The target is a DUF2087 domain-containing protein from Tissierellia.

Target sequence: MEFNKDKWIKDGMIVNMPKKQKDKYELFVYLASICFDERKYTEKEINEILKKYYADYCYLRRSMVDFRLLKRTDDGSEYFFDKSVLD

Starting minibinder: GNKKELLDFIKNSEDKKEEIAKIALKFLNKRKEGKEGQYTFMDVMEKVQELFAEEEDAEDALEEFLYNLDEIAHDPSLLEEVRKELKKILQ

The two are predicted to dock like this:
């Protein structure tokens, strides 16, 4: 079950955003696994981390919440990554 | 575009039209309210996959629906336009 990042990522940047939801999920799982530790983050911290991988980092941030890779509080003050989703 | 394709899929879903419209509207409402964590895109995917579980040949149509919904969710003006249309469908 090997994810092939080279289809979507070149020189550390997403150059080709997948259209199929399965492909998006696999890409975002990969990104979350290399970007985050199991700790609380502010939205600003998440943005600064994700902007290194894609110009529309707000899209990435929202998508990672949508795919349950990041959890956020209702007021958006805290984000959390639960590494158990990687297994 | 994304709005027309999504709405056409919903309107052509026959007996499932109202359920799909409710699922999509709930998702977009939470997005508008800034409460994305309470009803996520994964929740939508699970619900629509369950709704079409016995429909063979639905896989490609569902992929298009999910793609269009995701694109709409990231465009505030489209999100609001689609929310209004979904409310009309459910009246």
């Amino acid at each position: 079950m090997e994810f092939n990042k080279d289809k979507w990522i070149k020189d550390g940047m997403i150059v080709n955003m997948p259209k199929k939801q399965k492909d998006k999920y696999e890409l975002f799982v990969y990104l979350a696994s290399i970007c985050f530790d199991e700790r609380k983050y502010t939205e600003k911290e998440i943005n600064e981390i994700l902007k290194k991988y894609y110009a529309d980092y707000c899209y990435l941030r929202r998508s990672m919440v949508d795919f349950r890779l990041l959890k956020r509080t209702d007021d958006g003050s805290e984000y959390f990554f639960d590494k158990s989703v990687l297994d | 575009g994304n709005k027309k394709e999504l709405l056409d899929f919903i309107k052509n879903s026959e007996d499932k039209k109202e359920e799909i419209a409710k699922i999509a509207l709930k998702f977009l409402n939470k997005r508008k309210e800034g409460k994305e964590g309470q009803y996520t895109f994964m929740d939508v995917m699970e619900k629509v996959q369950e709704l079409f579980a016995e429909e063979e040949d639905a896989e490609d149509a569902l992929e298009e629906f999910l793609y269009n919904l995701d694109e709409i969710a990231h465009d505030p003006s489209l999100l609001e336009e689609v929310r209004k249309e979904l409310k009309k469908i459910l009246q």

Every structure and binding outcome here comes from computation, not from measurement.

## Leu66Met

Can methionine stand in for the binder's Leu66, which rests against the target's Gln21? Leu66Met scores below the starting design, which remains the baseline. The complex can no longer be modelled with confidence; perhaps the flexible methionine offers Gln21 a less defined surface.

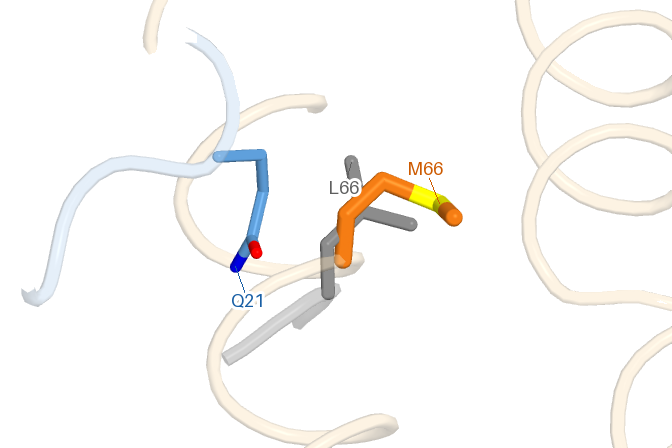
Leu66Met beside the target's Gln21, with the old side chain gray, the new one orange and target residues blue. In every panel, a dashed line is a polar contact in that particular model; the description keeps to bonds found in a majority of the models.

## Leu66Tyr

What about an aromatic ring against the same target glutamine? Leu66Tyr is expected to enhance affinity and becomes the baseline. Tyr66 still leans on Gln21, so any gain probably comes from the fit of a broad, rigid ring rather than from a new partner.

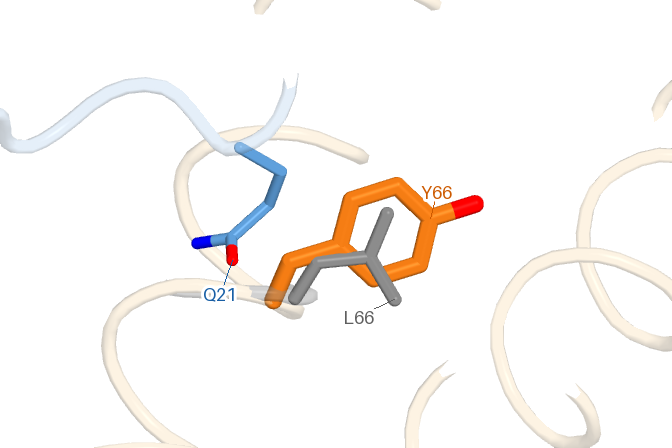
Leu66Tyr beside the target's Gln21.

## Thr40Ser

The binder's Thr40 sits in a loop, nestled against the target's Asp66. Does it need the methyl group that Thr40Ser removes? Predicted binding is sharply reduced, and no reliable bound arrangement emerges. Threonine's branch may both fill space and steady the loop.

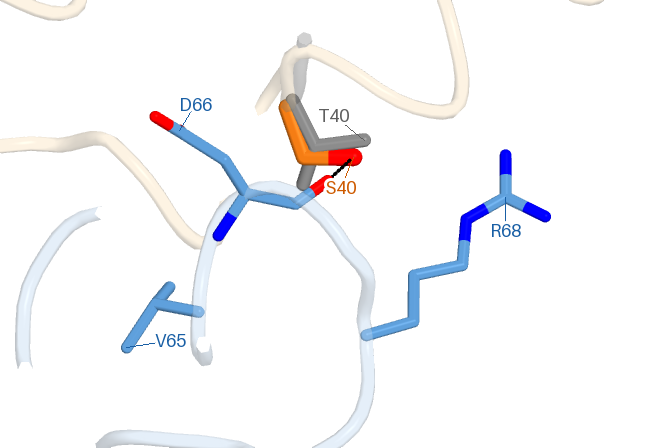
Thr40Ser with the target's Val65, Asp66 and Arg68.

## Glu46Asp

On the binder's third helix, Glu46 forms a salt bridge with the target's Arg68. Will the shorter acid of Glu46Asp do? The variant scores far below the baseline, and its placement becomes uncertain. The charge is the same, which suggests that reach matters too.

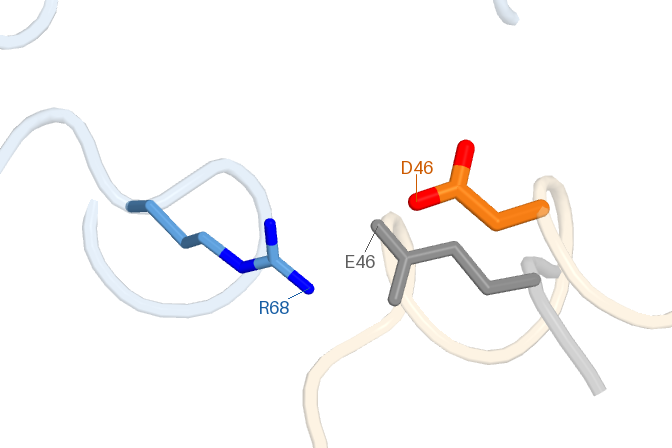
Glu46Asp near the target's Arg68.

## Arg31Tyr + Phe41Asn

The binder's Arg31 pairs with the target's Asp66 and lies against Arg62. Its Phe41 touches Gln21 and Asp66, hydrogen bonding to the latter through its backbone. How does Arg31Tyr + Phe41Asn fare?

It is expected to reduce affinity greatly, and gives no trustworthy complex. A positive charge and a hydrophobic ring disappear together, so either could be responsible.

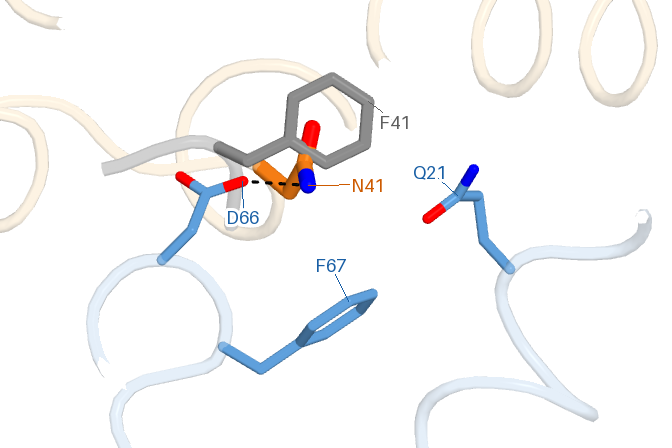
Phe41Asn with the target's Gln21, Asp66 and Phe67.

## Glu36Lys

The binder's loop residue Glu36 makes salt bridges to the target's Arg62 and Arg72. What happens when Glu36Lys reverses its charge? Predicted binding falls steeply, leaving the binder without a well-defined position. A lysine between two arginines would likely replace attraction with repulsion.

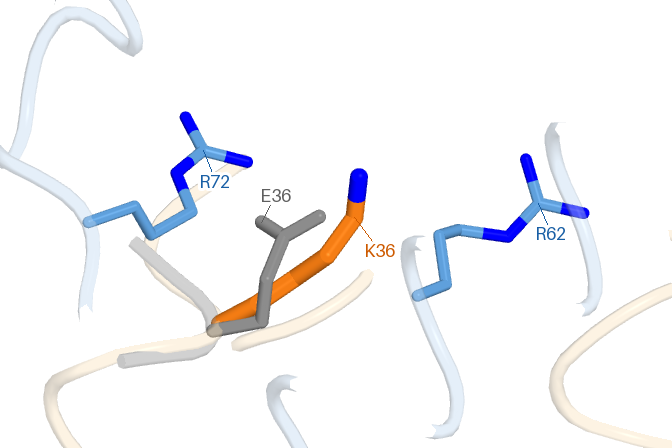
Glu36Lys with the target's Arg62 and Arg72.

## Phe27Val + Gln38Tyr

Phe27, on the binder's second helix, only grazes the target's Asp66, while Gln38 in the loop hydrogen bonds to the target's Asp74. Is there room for Phe27Val + Gln38Tyr? The pair scores far below the baseline, with no dependable model of the complex. Shrinking one residue may leave a gap and enlarging the other may disrupt its bond, but the effects cannot be separated.

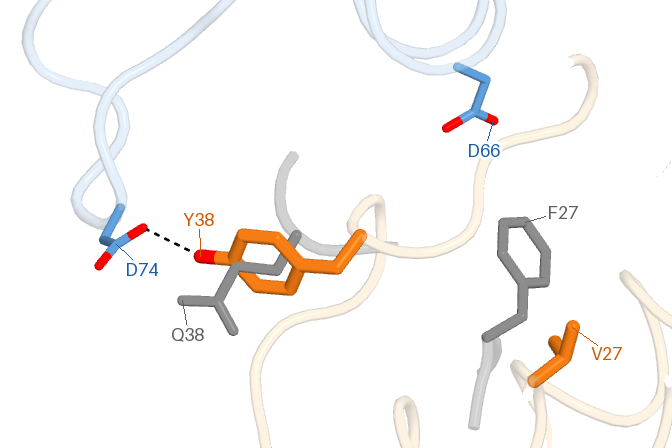
Phe27Val + Gln38Tyr with the target's Asp66 and Asp74.

## Phe27Tyr

What if the binder's Phe27 keeps its ring, at the fringe of the target's Asp66, and gains a hydroxyl? Phe27Tyr is expected to enhance affinity greatly, making it the new baseline. Tyr27 now presses against Asp66 and hydrogen bonds to it. The ring was apparently well placed to deliver a donor to this carboxylate.

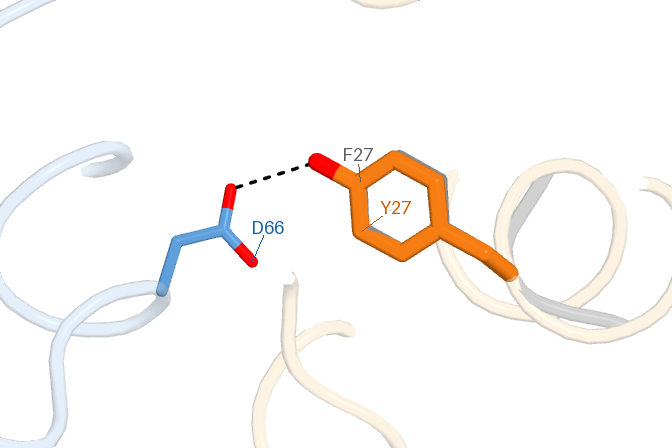
Phe27Tyr beside the target's Asp66.

## Tyr27Gly

Can the binder do without the side chain of Tyr27, which touches and hydrogen bonds to the target's Asp66? With Tyr27Gly, predicted binding is heavily reduced and the docking becomes unreliable. Glycine supplies neither ring nor hydroxyl, and may also loosen the helix. Tyrosine stays.

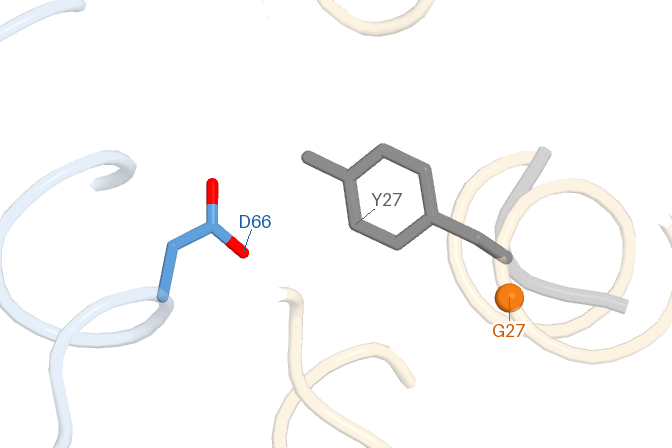
Tyr27Gly near the target's Asp66.

## Glu63Gln

Glu63, on the binder's fourth helix, hydrogen bonds to the backbone of the target's Gln21. Can the similarly shaped amide of Glu63Gln take over? It scores far below the baseline. Gln63 loses the bond and merely brushes Gln21. A carboxylate is probably the better acceptor for that backbone NH, especially in a stretch of target rich in lysines.

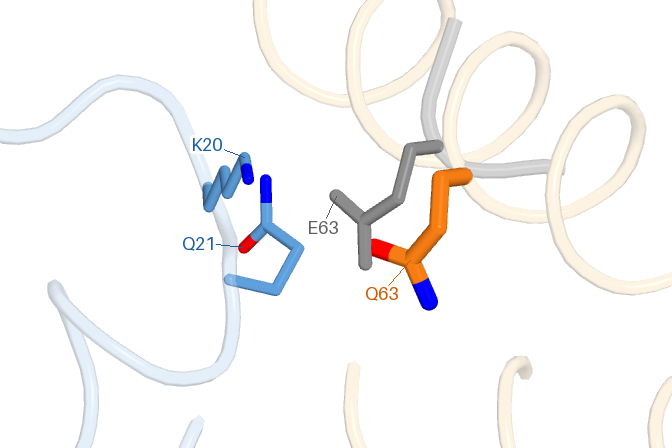
Glu63Gln with the target's Lys20 and Gln21.

## Met42Glu + Ile72Tyr

The binder's Met42 lies against the target's Phe67 and Arg68 and shares a backbone-to-backbone hydrogen bond with Asp66. Its Ile72 has no consistent target contact. What does Met42Glu + Ile72Tyr do?

The variant is expected to reduce affinity substantially, and its binding mode is unresolved. A charge beside Phe67 is a plausible cause, though Tyr72 could also disturb the binder's own fold.

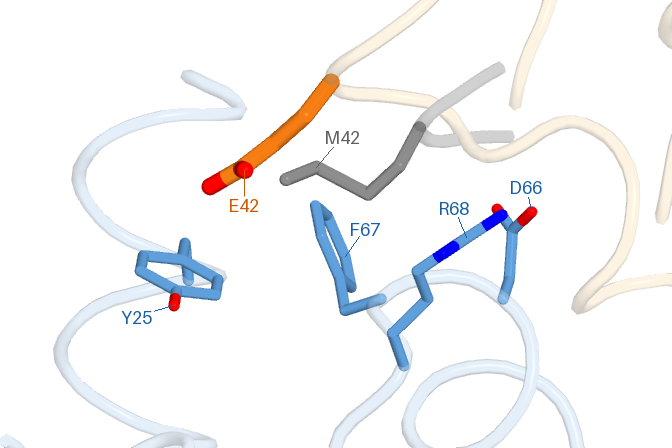
Met42Glu with the target's Tyr25, Asp66, Phe67 and Arg68.

## Glu46Trp

Could a large ring replace the salt bridge from the binder's Glu46 to the target's Arg68? Glu46Trp scores far below the baseline. Trp46 finds no lasting partner, and a new hydrogen bond from the binder's Thr40 to Arg68 does not compensate. Together with the aspartate result, this suggests that the position needs both negative charge and length.

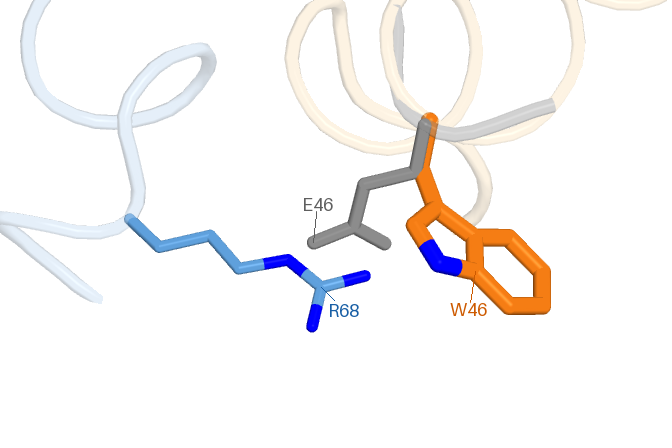
Glu46Trp near the target's Arg68.

## Asn2Val

Asn2, on the binder's first helix, makes no regular contact with the target. Does Asn2Val matter? Predicted binding is essentially unchanged, and the baseline keeps asparagine. Valine does not engage the target either, as one might expect this far from the interface.

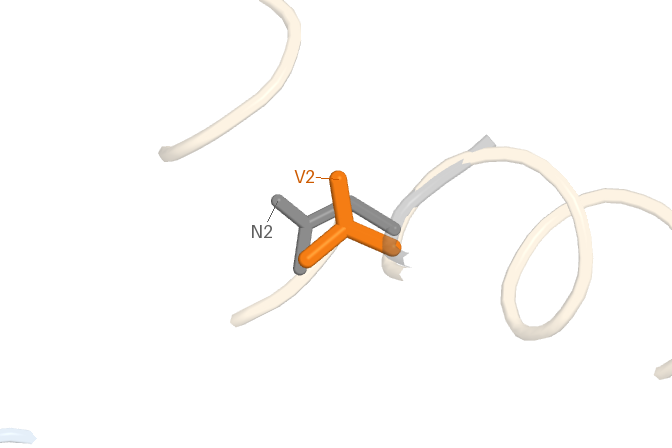
Asn2Val, with no target residue close enough to draw.

## Arg31Trp

The binder's Arg31 forms a salt bridge with the target's Asp66 but also sits near the like charge of Arg62. Is the neutral ring of Arg31Trp a good trade? Predicted binding is greatly reduced.

Trp31 touches both residues and makes a backbone hydrogen bond to Arg62, while the binder's Glu36 settles against Arg62 and Val65. The salt bridge to Asp66 seems to be worth more than all this added contact.

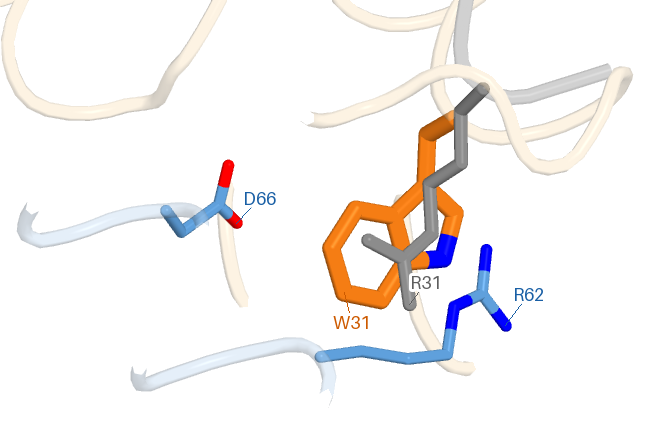
Arg31Trp with the target's Arg62 and Asp66.

## Gly34Arg + Asp70Glu

The backbone of the binder's loop residue Gly34 hydrogen bonds to the target's Arg72. On the fourth helix, Asp70 forms a salt bridge with the target's Lys24 and a hydrogen bond with Tyr59. What comes of lengthening both with Gly34Arg + Asp70Glu?

The variant scores below the baseline. All those bonds survive, and Glu70 adds a hydrogen bond to Gln21 and closer contact with Lys24 and Tyr59, so the contacts do not explain the drop. Placing a positive charge near Arg72 is one possible cost.

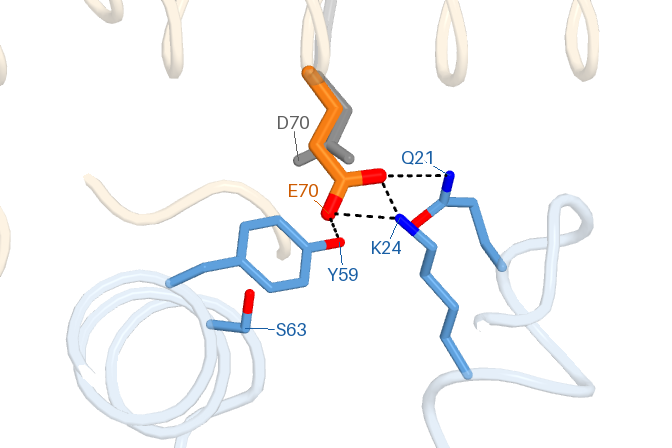
Asp70Glu with the target's Gln21, Lys24, Tyr59 and Ser63.

## Gly34Asn + Phe41Leu

The binder's Gly34 holds the target's Arg72 through its backbone, while Phe41, on the third helix, touches Gln21 and Asp66 and makes backbone hydrogen bonds to Asp66. How does Gly34Asn + Phe41Leu compare? Predicted binding is improved, and both mutations join the baseline.

Asn34 keeps the bond to Arg72. Leu41 retains its contact and one backbone bond with Asp66 but leaves Gln21. Elsewhere, the binder's Met45 loses touch with Phe67, and its Asp70 sits near the like-charged Asp66. These changes offer no clear reason for the gain, and neither mutation can be credited alone.

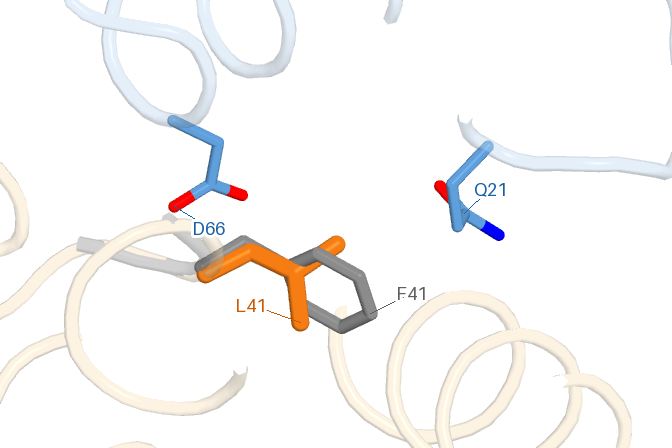
Phe41Leu with the target's Gln21 and Asp66.

## Glu63Met

Could hydrophobic contact substitute for the hydrogen bond between the binder's Glu63 and the backbone of the target's Gln21? Glu63Met is expected to reduce affinity sharply, and yields no convincing bound structure. Like the glutamine result, this points to a need for a charged acceptor.

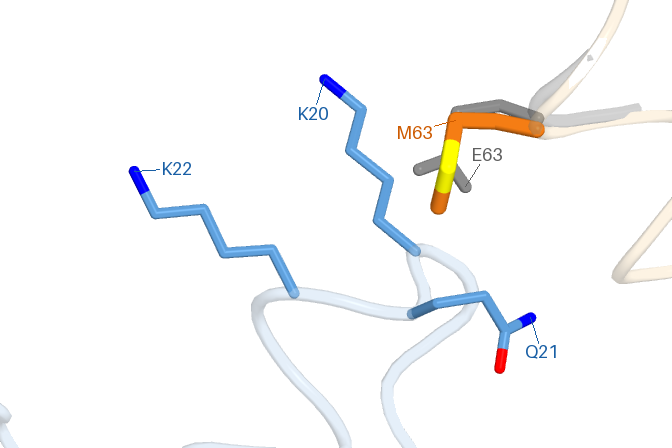
Glu63Met, laid onto the earlier design's pose, with the target's Lys20, Gln21 and Lys22.

## Leu41Ser

The binder's Leu41 rests on the target's Asp66 and bonds to it through its backbone. Would the small, polar side chain of Leu41Ser suit this acid? It scores far below the baseline.

Ser41 makes extra hydrogen bonds to Asp66, and the binder's Thr40 gains one to Arg68. However, Arg31 loses its salt bridge to Asp66, and Met42 loses its backbone bond there. Hydrophobic bulk at position 41 may help hold that surrounding network in place.

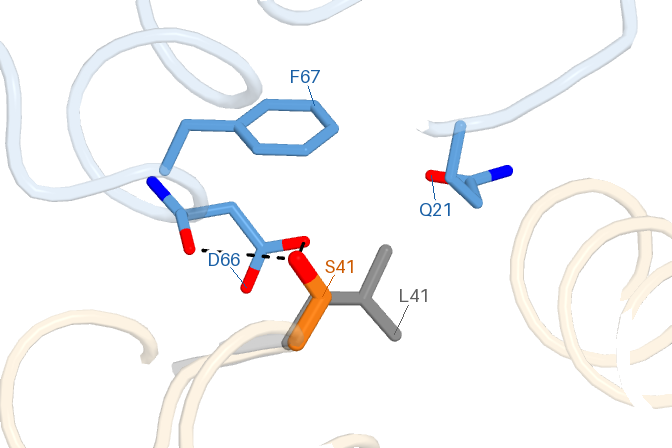
Leu41Ser with the target's Gln21, Asp66 and Phe67.

## What this target wants

The best design carries Phe27Tyr + Gly34Asn + Phe41Leu + Leu66Tyr. It scores far above the starting design, and its interface is predicted with confidence.

Final sequence: GNKKELLDFIKNSEDKKEEIAKIALKYLNKRKENKEGQYTLMDVMEKVQELFAEEEDAEDALEEFYYNLDEIAHDPSLLEEVRKELKKILQ

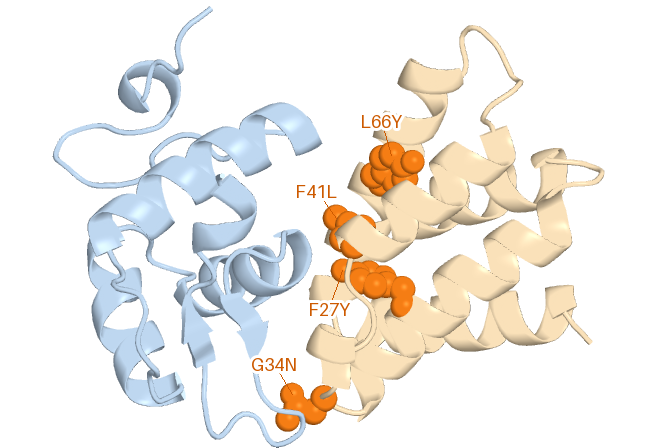
The final complex, with the target pale blue, the binder pale orange and side chains that differ from the start shown as orange spheres.

The predictions favor a binder that surrounds the target's Asp66. That means a tyrosine at binder position 27 to donate a hydrogen bond, an arginine at 31 for a salt bridge, threonine at 40 and a hydrophobic residue such as leucine at 41. Met42 adds a backbone bond and covers the neighboring Phe67.

Around this center, they favor acids facing the target's basic residues: Glu36 for Arg62 and Arg72, Glu46 for Arg68, and Asp70 for Lys24, although position 70 was only changed as part of a pair. The target's Gln21 is best served by Glu63 at its backbone and Tyr66 alongside. In the final model, the binder's Asn34 and Gln38 also bond to Arg72 and Asp74, Asp43 pairs with Arg68, and Glu64 pairs with Lys19.

The predictions argue against reversing, neutralizing or shortening the key glutamates, trimming the side chains around Asp66, or trading a salt bridge for bulk. Extra contacts are no guarantee either, since several variants gain them and still score below the baseline.